A surface crowded with glutamates poses an awkward chemical problem: its charged groups are comfortable in water, and a binder must compensate for any water it displaces. The site here, on an AsnC/Lrp ligand binding domain-containing transcription regulator from Candidatus Thorarchaeota, spreads such residues across a helix, a loop and a strand.

Target sequence: MALTAFILVKVEGMTNREVLEQIIALEETEEAYIIFGAFDIIVKALFKSNEDMSAYVVEKLRGIDGVGETQTNVCATCD

Starting nanobody (VHH): QVQLVESGGGLVQAGGSLRLSCAASGFTSSDFVSAWFRRAPGKEREFVAAIFWSSGGAYYTDSVKGRFTISRDHAKNTVSLQMNSLRPEDTAVYYCARLERLYSIVRPYYYDYWGQGTRVTVSA

The two are predicted to dock like this:
């Protein structure tokens, strides 16, 4: 079953744009935007399973230089 | 009217080199991604390389890392793909594409503009 998640990203030590460019280069990333508020970037991404989502967040997203705190929100009503 | 035009394709022996070029005209945005995709006979288009126009950040599919280099020339409004150490499996039609929105750079579905393609044939 396909999963859609919105992941909030706090950027530290890099510019928001530098981090954004690396995020949209990831295969699972569908869209990403710089936002105002407690977090700096919101990411929409698609996964085939919870395991793939966890690997993306832990290994790929958090592996990007400049990514600090992340918050994963699985979409409740996305098609 | 906007246009992307590829050039530089041809026939080359394995181990050889080619340089592809993509000339852009009619565009007004300066914040975009330029990419190369390729389509081998009987296959779907696959991502090869992309470059962010403003930052110069470059990204490659694993099979071409270390052999291909994407570059940009602001003065000529062109994007180039230097292809070294060519292999028969690199044989494909190579397409220049342009993405002006913040979508995945590796999926062809999201690219707004495409060239007509330039054929590359690598013989054994």
């Amino acid at each position: 079953m396909a999963l859609t998640a919105f992941i909030l990203v706090k950027v530290e030590g890099m510019t928001n744009r530098e981090v954004l460019e690396q995020i949209i280069a990831l295969e699972e990333t569908e869209e990403a935007y710089i936002i105002f508020g407690a977090f700096d970037i919101i990411v929409k991404a698609l996964f085939k399973s919870n395991e793939d989502m966890s690997a993306y967040v832990v290994e790929k997203l958090r592996g990007i230089d400049g990514v600090g705190e992340t918050q994963t929100n699985v979409c409740a009503t996305c098609d | 009217q906007v246009q992307l035009v590829e050039s530089g394709g041809g026939l080359v022996q394995a181990g050889g080199s080619l340089r592809l070029s993509c000339a852009a005209s009619g565009f007004t945005s300066s914040d975009f991604v330029s990419a190369w995709f390729r389509r081998a006979p009987g296959k779907e288009r696959e991502f090869v390389a992309a470059i962010f126009w403003s930052s110069g950040g470059a990204y490659y599919t694993d099979s071409v890392k270390g052999r291909f280099t994407i570059s940009r020339d602001h003065a000529k409004n062109t994007v180039s793909l230097q292809m070294n150490s060519l292999r028969p499996e690199d044989t494909a039609v190579y397409y220049c594409a342009r993405l002006e929105r913040l979508y995945s750079i590796v999926r062809p579905y999201y690219y707004d503009y495409w060239g007509q393609g330039t054929r590359v044939t690598v013989s054994a």

We compare a series of variants, each one edit away from the best so far, called the working design. All structures and changes in binding come from computation, not measurement. Residues are numbered sequentially along each chain, not by an antibody scheme, and every edit is to the binder.

## Step 1: Y110->E

What happens when glutamate replaces this tyrosine in CDR3, the third binding loop?

Result: Predicted affinity decreases. Y110 lies against target E30 and hydrogen bonds to it, whereas E110 finds no lasting partner. Repulsion between the two carboxylates probably adds to the loss.

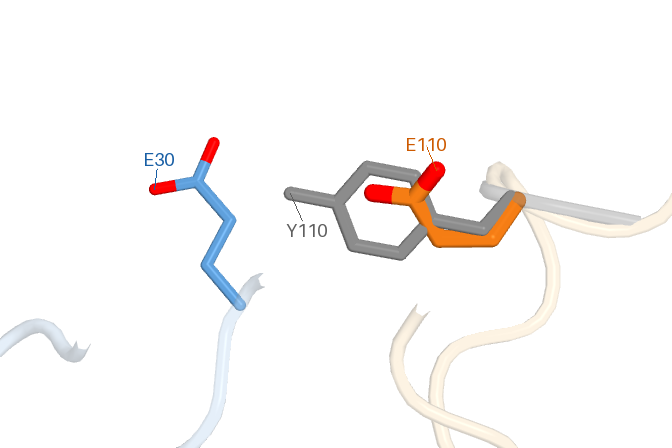
Y110->E beside target E30, with the old side chain gray, the new one orange and the target blue. Each close-up shows one of several predicted models, with close polar atoms joined by dashes; the text follows the consensus of the predictions, so the two can differ.

## Step 2: Y59->V

Can valine stand in for this CDR2 tyrosine?

Result: The variant is predicted to bind worse. Both side chains touch A25 on the target helix, so the contacts alone do not explain the drop. Valine may simply cover less surface.

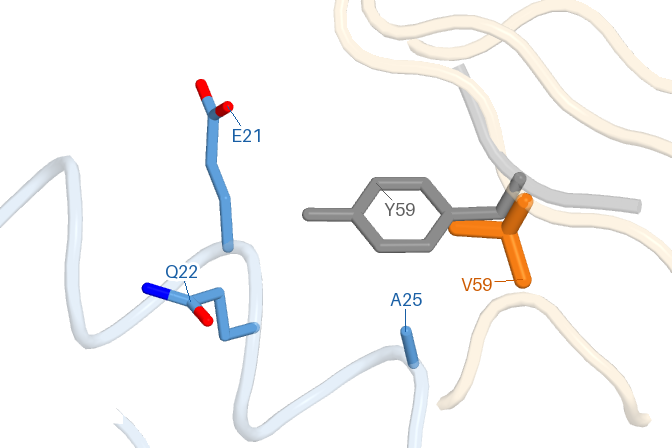
Y59->V near target E21, Q22 and A25.

## Step 3: S104->H

How does histidine fare in place of serine in the middle of CDR3?

Result: It comes out far behind in the prediction. S104 makes a backbone-to-backbone hydrogen bond with target E30, but the histidine variant cannot be placed reliably. With the chains so close, a ring may not fit.

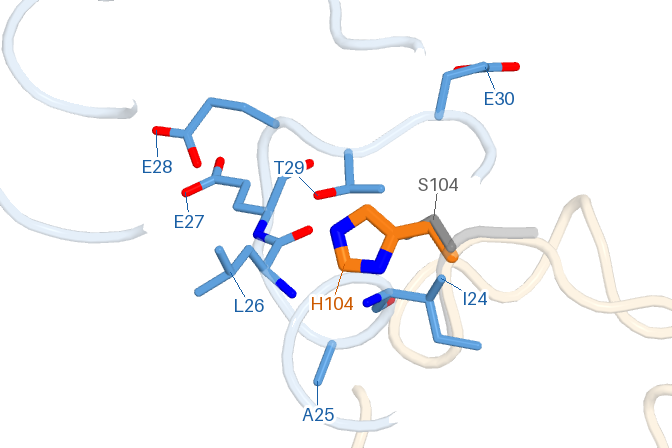
S104->H with the target stretch from I24 to E30.

## Step 4: S104->D

What about aspartate at the same position?

Result: This edit is expected to reduce affinity sharply. Again, no dependable bound arrangement emerges to replace the pairing with target E30. Both replacements are larger than serine, suggesting tight space, and aspartate also brings negative charge to an acidic patch.

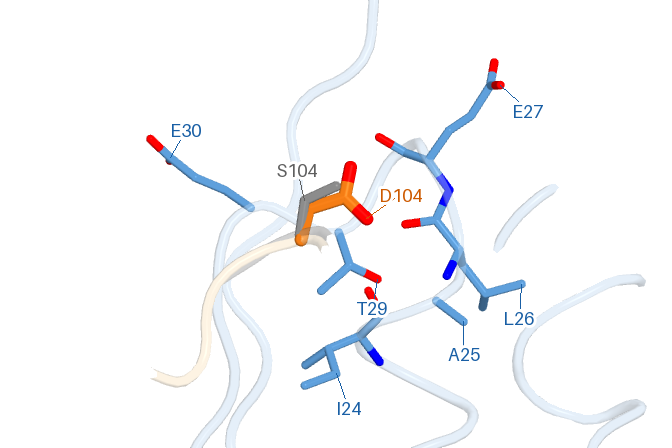
S104->D among target residues including E27, T29 and E30.

## Step 5: Y103->G

What follows from swapping the neighboring CDR3 tyrosine for glycine?

Result: The edit is predicted to be deleterious. Y103 rests on E31 of the target strand, and without it the binding geometry becomes uncertain. Glycine removes that packing surface and may loosen the loop.

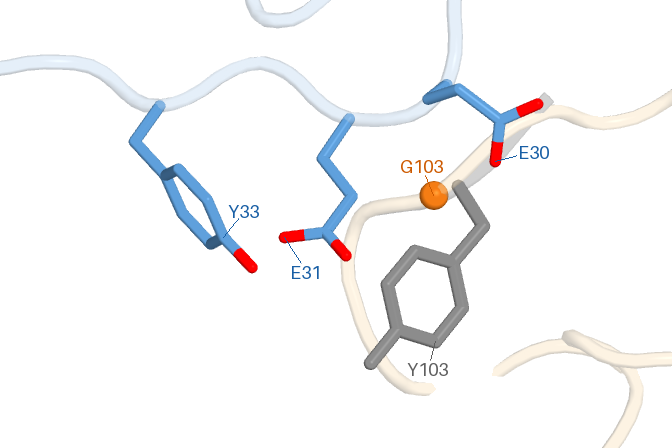
Y103->G facing target E30, E31 and Y33.

## Step 6: D31->S

Does it matter if this CDR1 aspartate becomes serine?

Result: Predicted affinity falls. The salt bridge to target R17 disappears, with no stable contact in its place. Binder L102 also loses target L20, and binder I105 loses target I24, hinting that the bridge helps seat the whole nanobody.

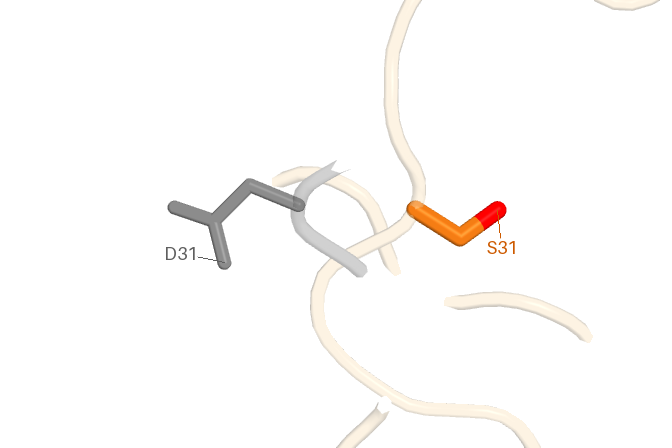
D31->S, with the old binder laid onto the new pose and no target residue close enough to draw.

## Step 7: Y103->L

How does leucine compare with tyrosine at this CDR3 position?

Result: Leucine is predicted to bind better, and it enters the working design. L103 keeps the contact with target E31 and adds target Y33. Elsewhere, binder R107 settles against target E30, while binder L102 leaves target L20. Taken with glycine, this suggests the position needs hydrophobic bulk, and leucine's shape suits the strand better than a ring.

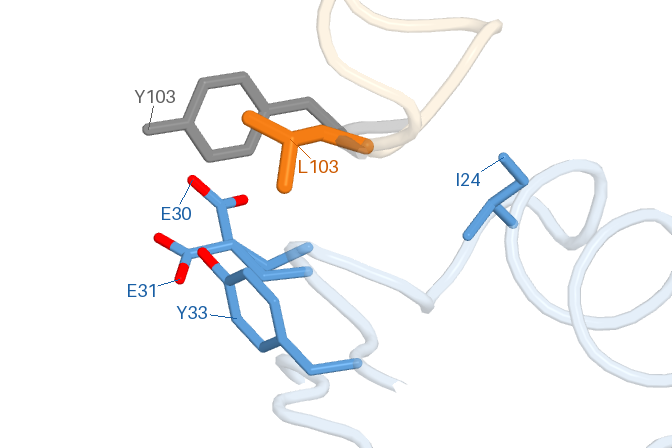
Y103->L with target I24, E30, E31 and Y33.

## Step 8: R107->L

What does leucine do in place of this CDR3 arginine?

Result: It comes out behind in the prediction. R107 hydrogen bonds to the target backbone at E27 and T29 and forms a salt bridge with E30. Leucine's side chain can do neither and only grazes E30. Binder L103 also loses target Y33.

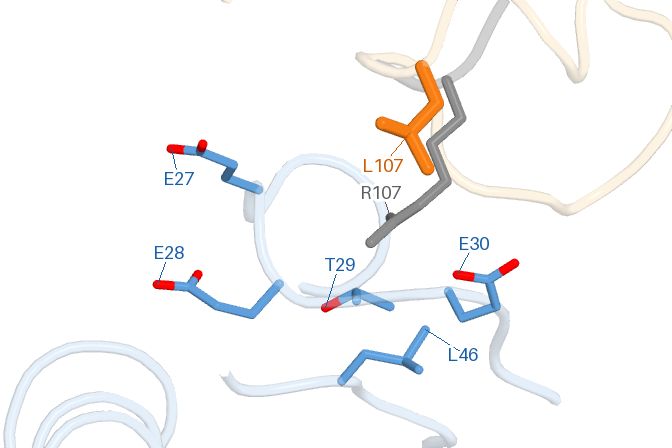
R107->L near target E27 through E30 and L46.

## Step 9: I105->W

How does CDR3 respond to tryptophan in place of isoleucine?

Result: Predicted affinity decreases steeply. I105 nestles against target I24 and A25, with a hydrogen bond joining its backbone to that of I24. The tryptophan variant has no convincing placement, perhaps because its large ring prevents that close approach.

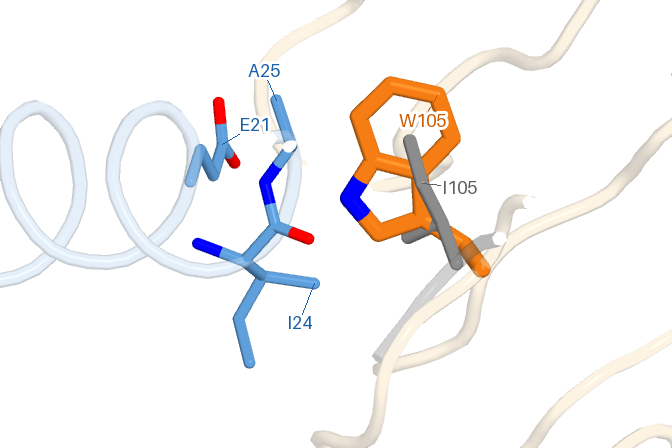
I105->W beside target E21, I24 and A25.

## Step 10: S54->I

What if this CDR2 serine becomes isoleucine?

Result: The edit is expected to enhance affinity and is carried forward. S54 only brushes target R17, and I54 has no persistent target contact, so the contacts leave this gain unexplained.

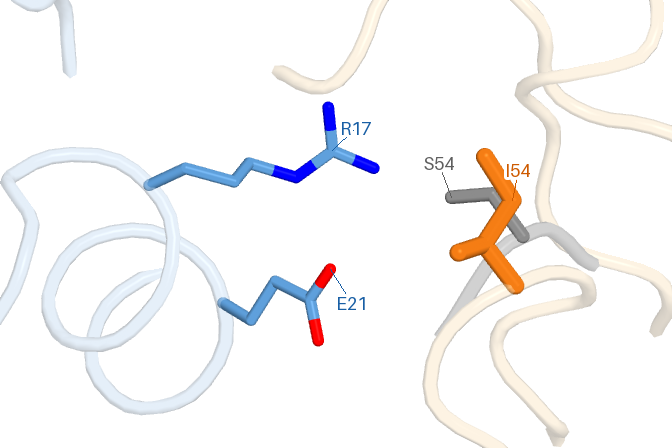
S54->I with target R17 and E21.

## Step 11: I105->R

Does arginine suit this CDR3 position?

Result: The variant is predicted to bind far worse. Isoleucine's fit against target I24 and A25 gives way to an uncertain complex. Like tryptophan, arginine is probably too large for this nonpolar spot, however acidic the surroundings.

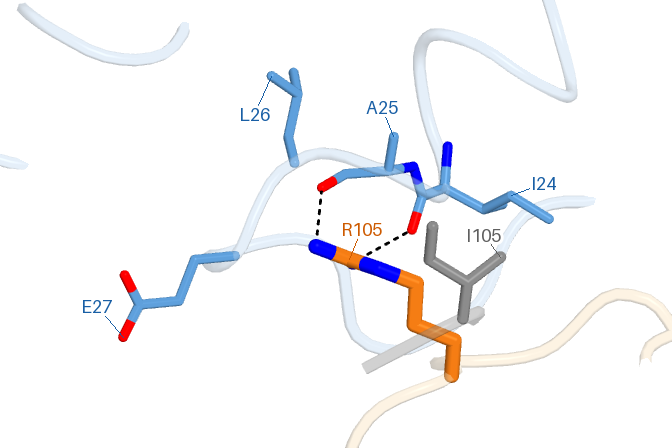
I105->R alongside target I24 through E27.

## Step 12: V106->R

And arginine one position along, replacing valine?

Result: Predicted affinity increases, so R106 joins the working design. Valine only skims target A25 and E27. Arginine packs against both and hydrogen bonds to the A25 backbone, while binder Y109 gains contact with target E30. Its reach and positive charge plausibly suit the spot where the helix meets the acidic loop.

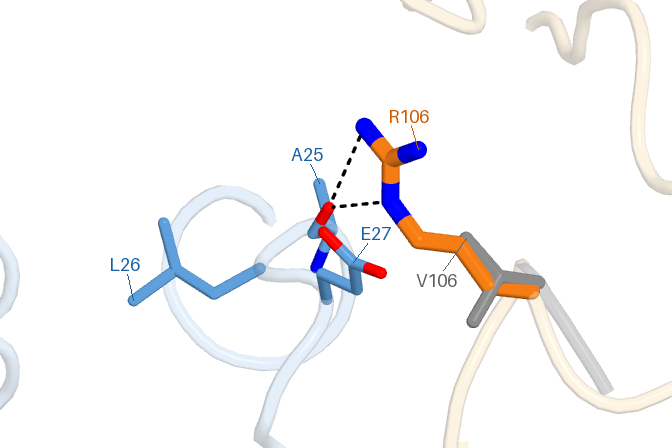
V106->R beside target A25, L26 and E27.

## Step 13: S55->R

What does arginine do in place of this CDR2 serine?

Result: The edit is predicted to be neutral, and serine stays. A hydrogen bond to target E21 is exchanged for salt bridges to target E18 and E21. The cost of dehydrating those charges and restraining a long side chain may cancel the benefit.

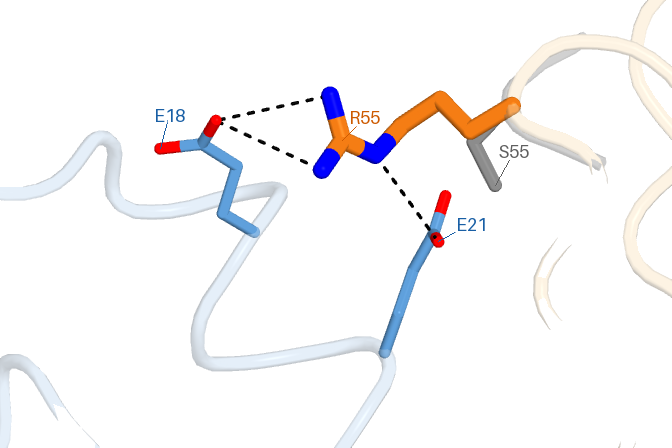
S55->R with target E18 and E21.

## Step 14: D31->Q

How does glutamine compare with aspartate in CDR1?

Result: It is expected to reduce affinity. The salt bridge to target R17 becomes a hydrogen bond. Binder L102 gains packing on the target helix, but binder L103 and Y110 lose the hydrogen bonds they make in the working design to the target backbone at A32 and E30, respectively.

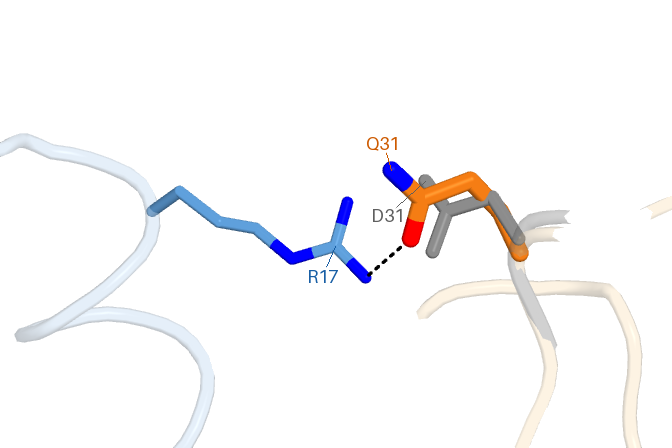
D31->Q opposite target R17.

## Step 15: D31->N

What about asparagine, aspartate's uncharged look-alike?

Result: It too is predicted to bind worse. N31 hydrogen bonds to target R17, with the same shifts elsewhere as glutamine. Serine, glutamine and asparagine differ in size but are all neutral, which points to charge as the important feature.

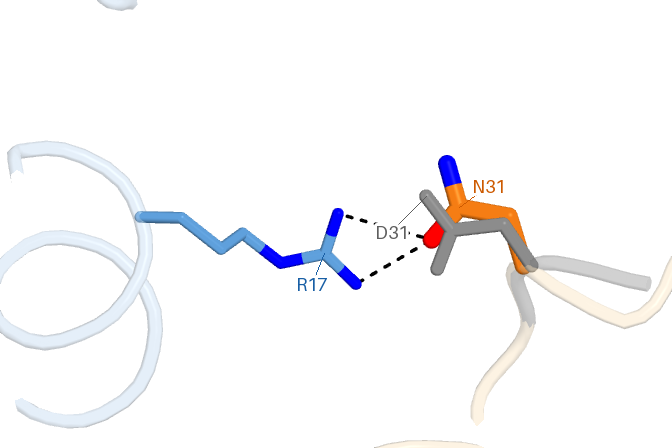
D31->N opposite target R17.

## Step 16: F52->H

Can histidine take over from phenylalanine in CDR2?

Result: The swap is predicted to be strongly deleterious. F52 lies across target E21 and I24, while H52 keeps only E21. CDR3 contacts shift too: S104 gains a backbone hydrogen bond, while L103 and Y110 lose their bonds to the target backbone. The smaller, more polar ring is probably a poor partner for target I24.

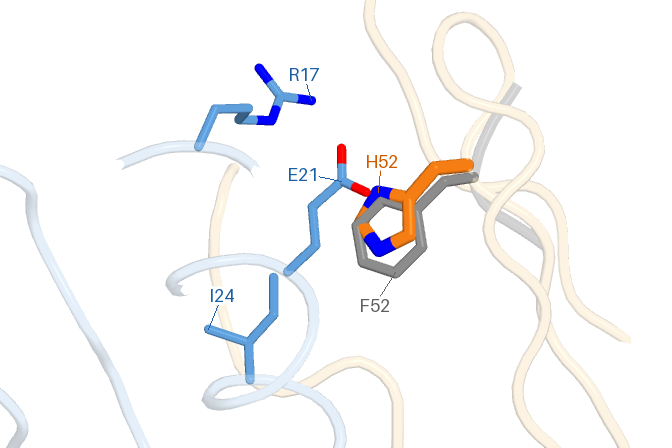
F52->H near target R17, E21 and I24.

## What this target wants

The best design overall carries Y103->L, S54->I and V106->R, and is predicted to bind far better than the start, with a confidently modelled interface.

Its sequence: QVQLVESGGGLVQAGGSLRLSCAASGFTSSDFVSAWFRRAPGKEREFVAAIFWISGGAYYTDSVKGRFTISRDHAKNTVSLQMNSLRPEDTAVYYCARLERLLSIRRPYYYDYWGQGTRVTVSA

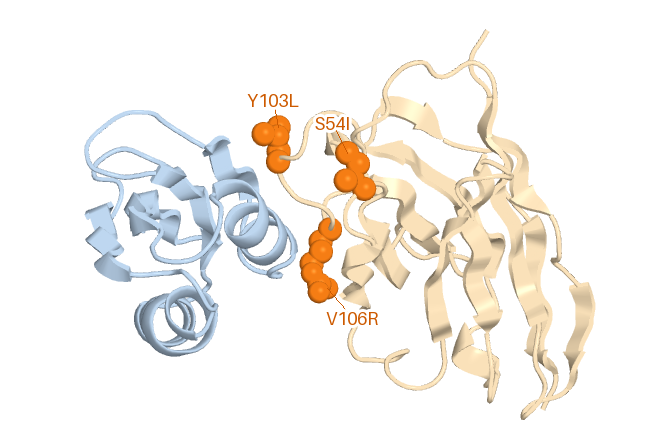
The whole final complex, with the target pale blue, the binder pale orange and side chains that differ from the start as orange spheres.

Along the target helix, the predictions favor a negative charge at binder position 31 facing target R17, aromatic F52 and Y59 from CDR2, and compact, hydrophobic I105 from CDR3 against target I24 and A25. Binder position 55 accepts serine or arginine, and isoleucine is preferred to serine at 54 for unclear reasons.

Along the loop and strand, they favor binder arginines at 106 and 107 that reach the target backbone, leucine at 103, a small serine at 104, and tyrosine at 110, which joins binder Y109 in hydrogen bonding to target E30.

They disfavor acidic binder residues near target E30, extra bulk at binder positions 104 and 105, neutralizing D31, and stripping away packing surface at 52, 59 or 103. Even on this acidic site, added positive charge is predicted to help only in the right position.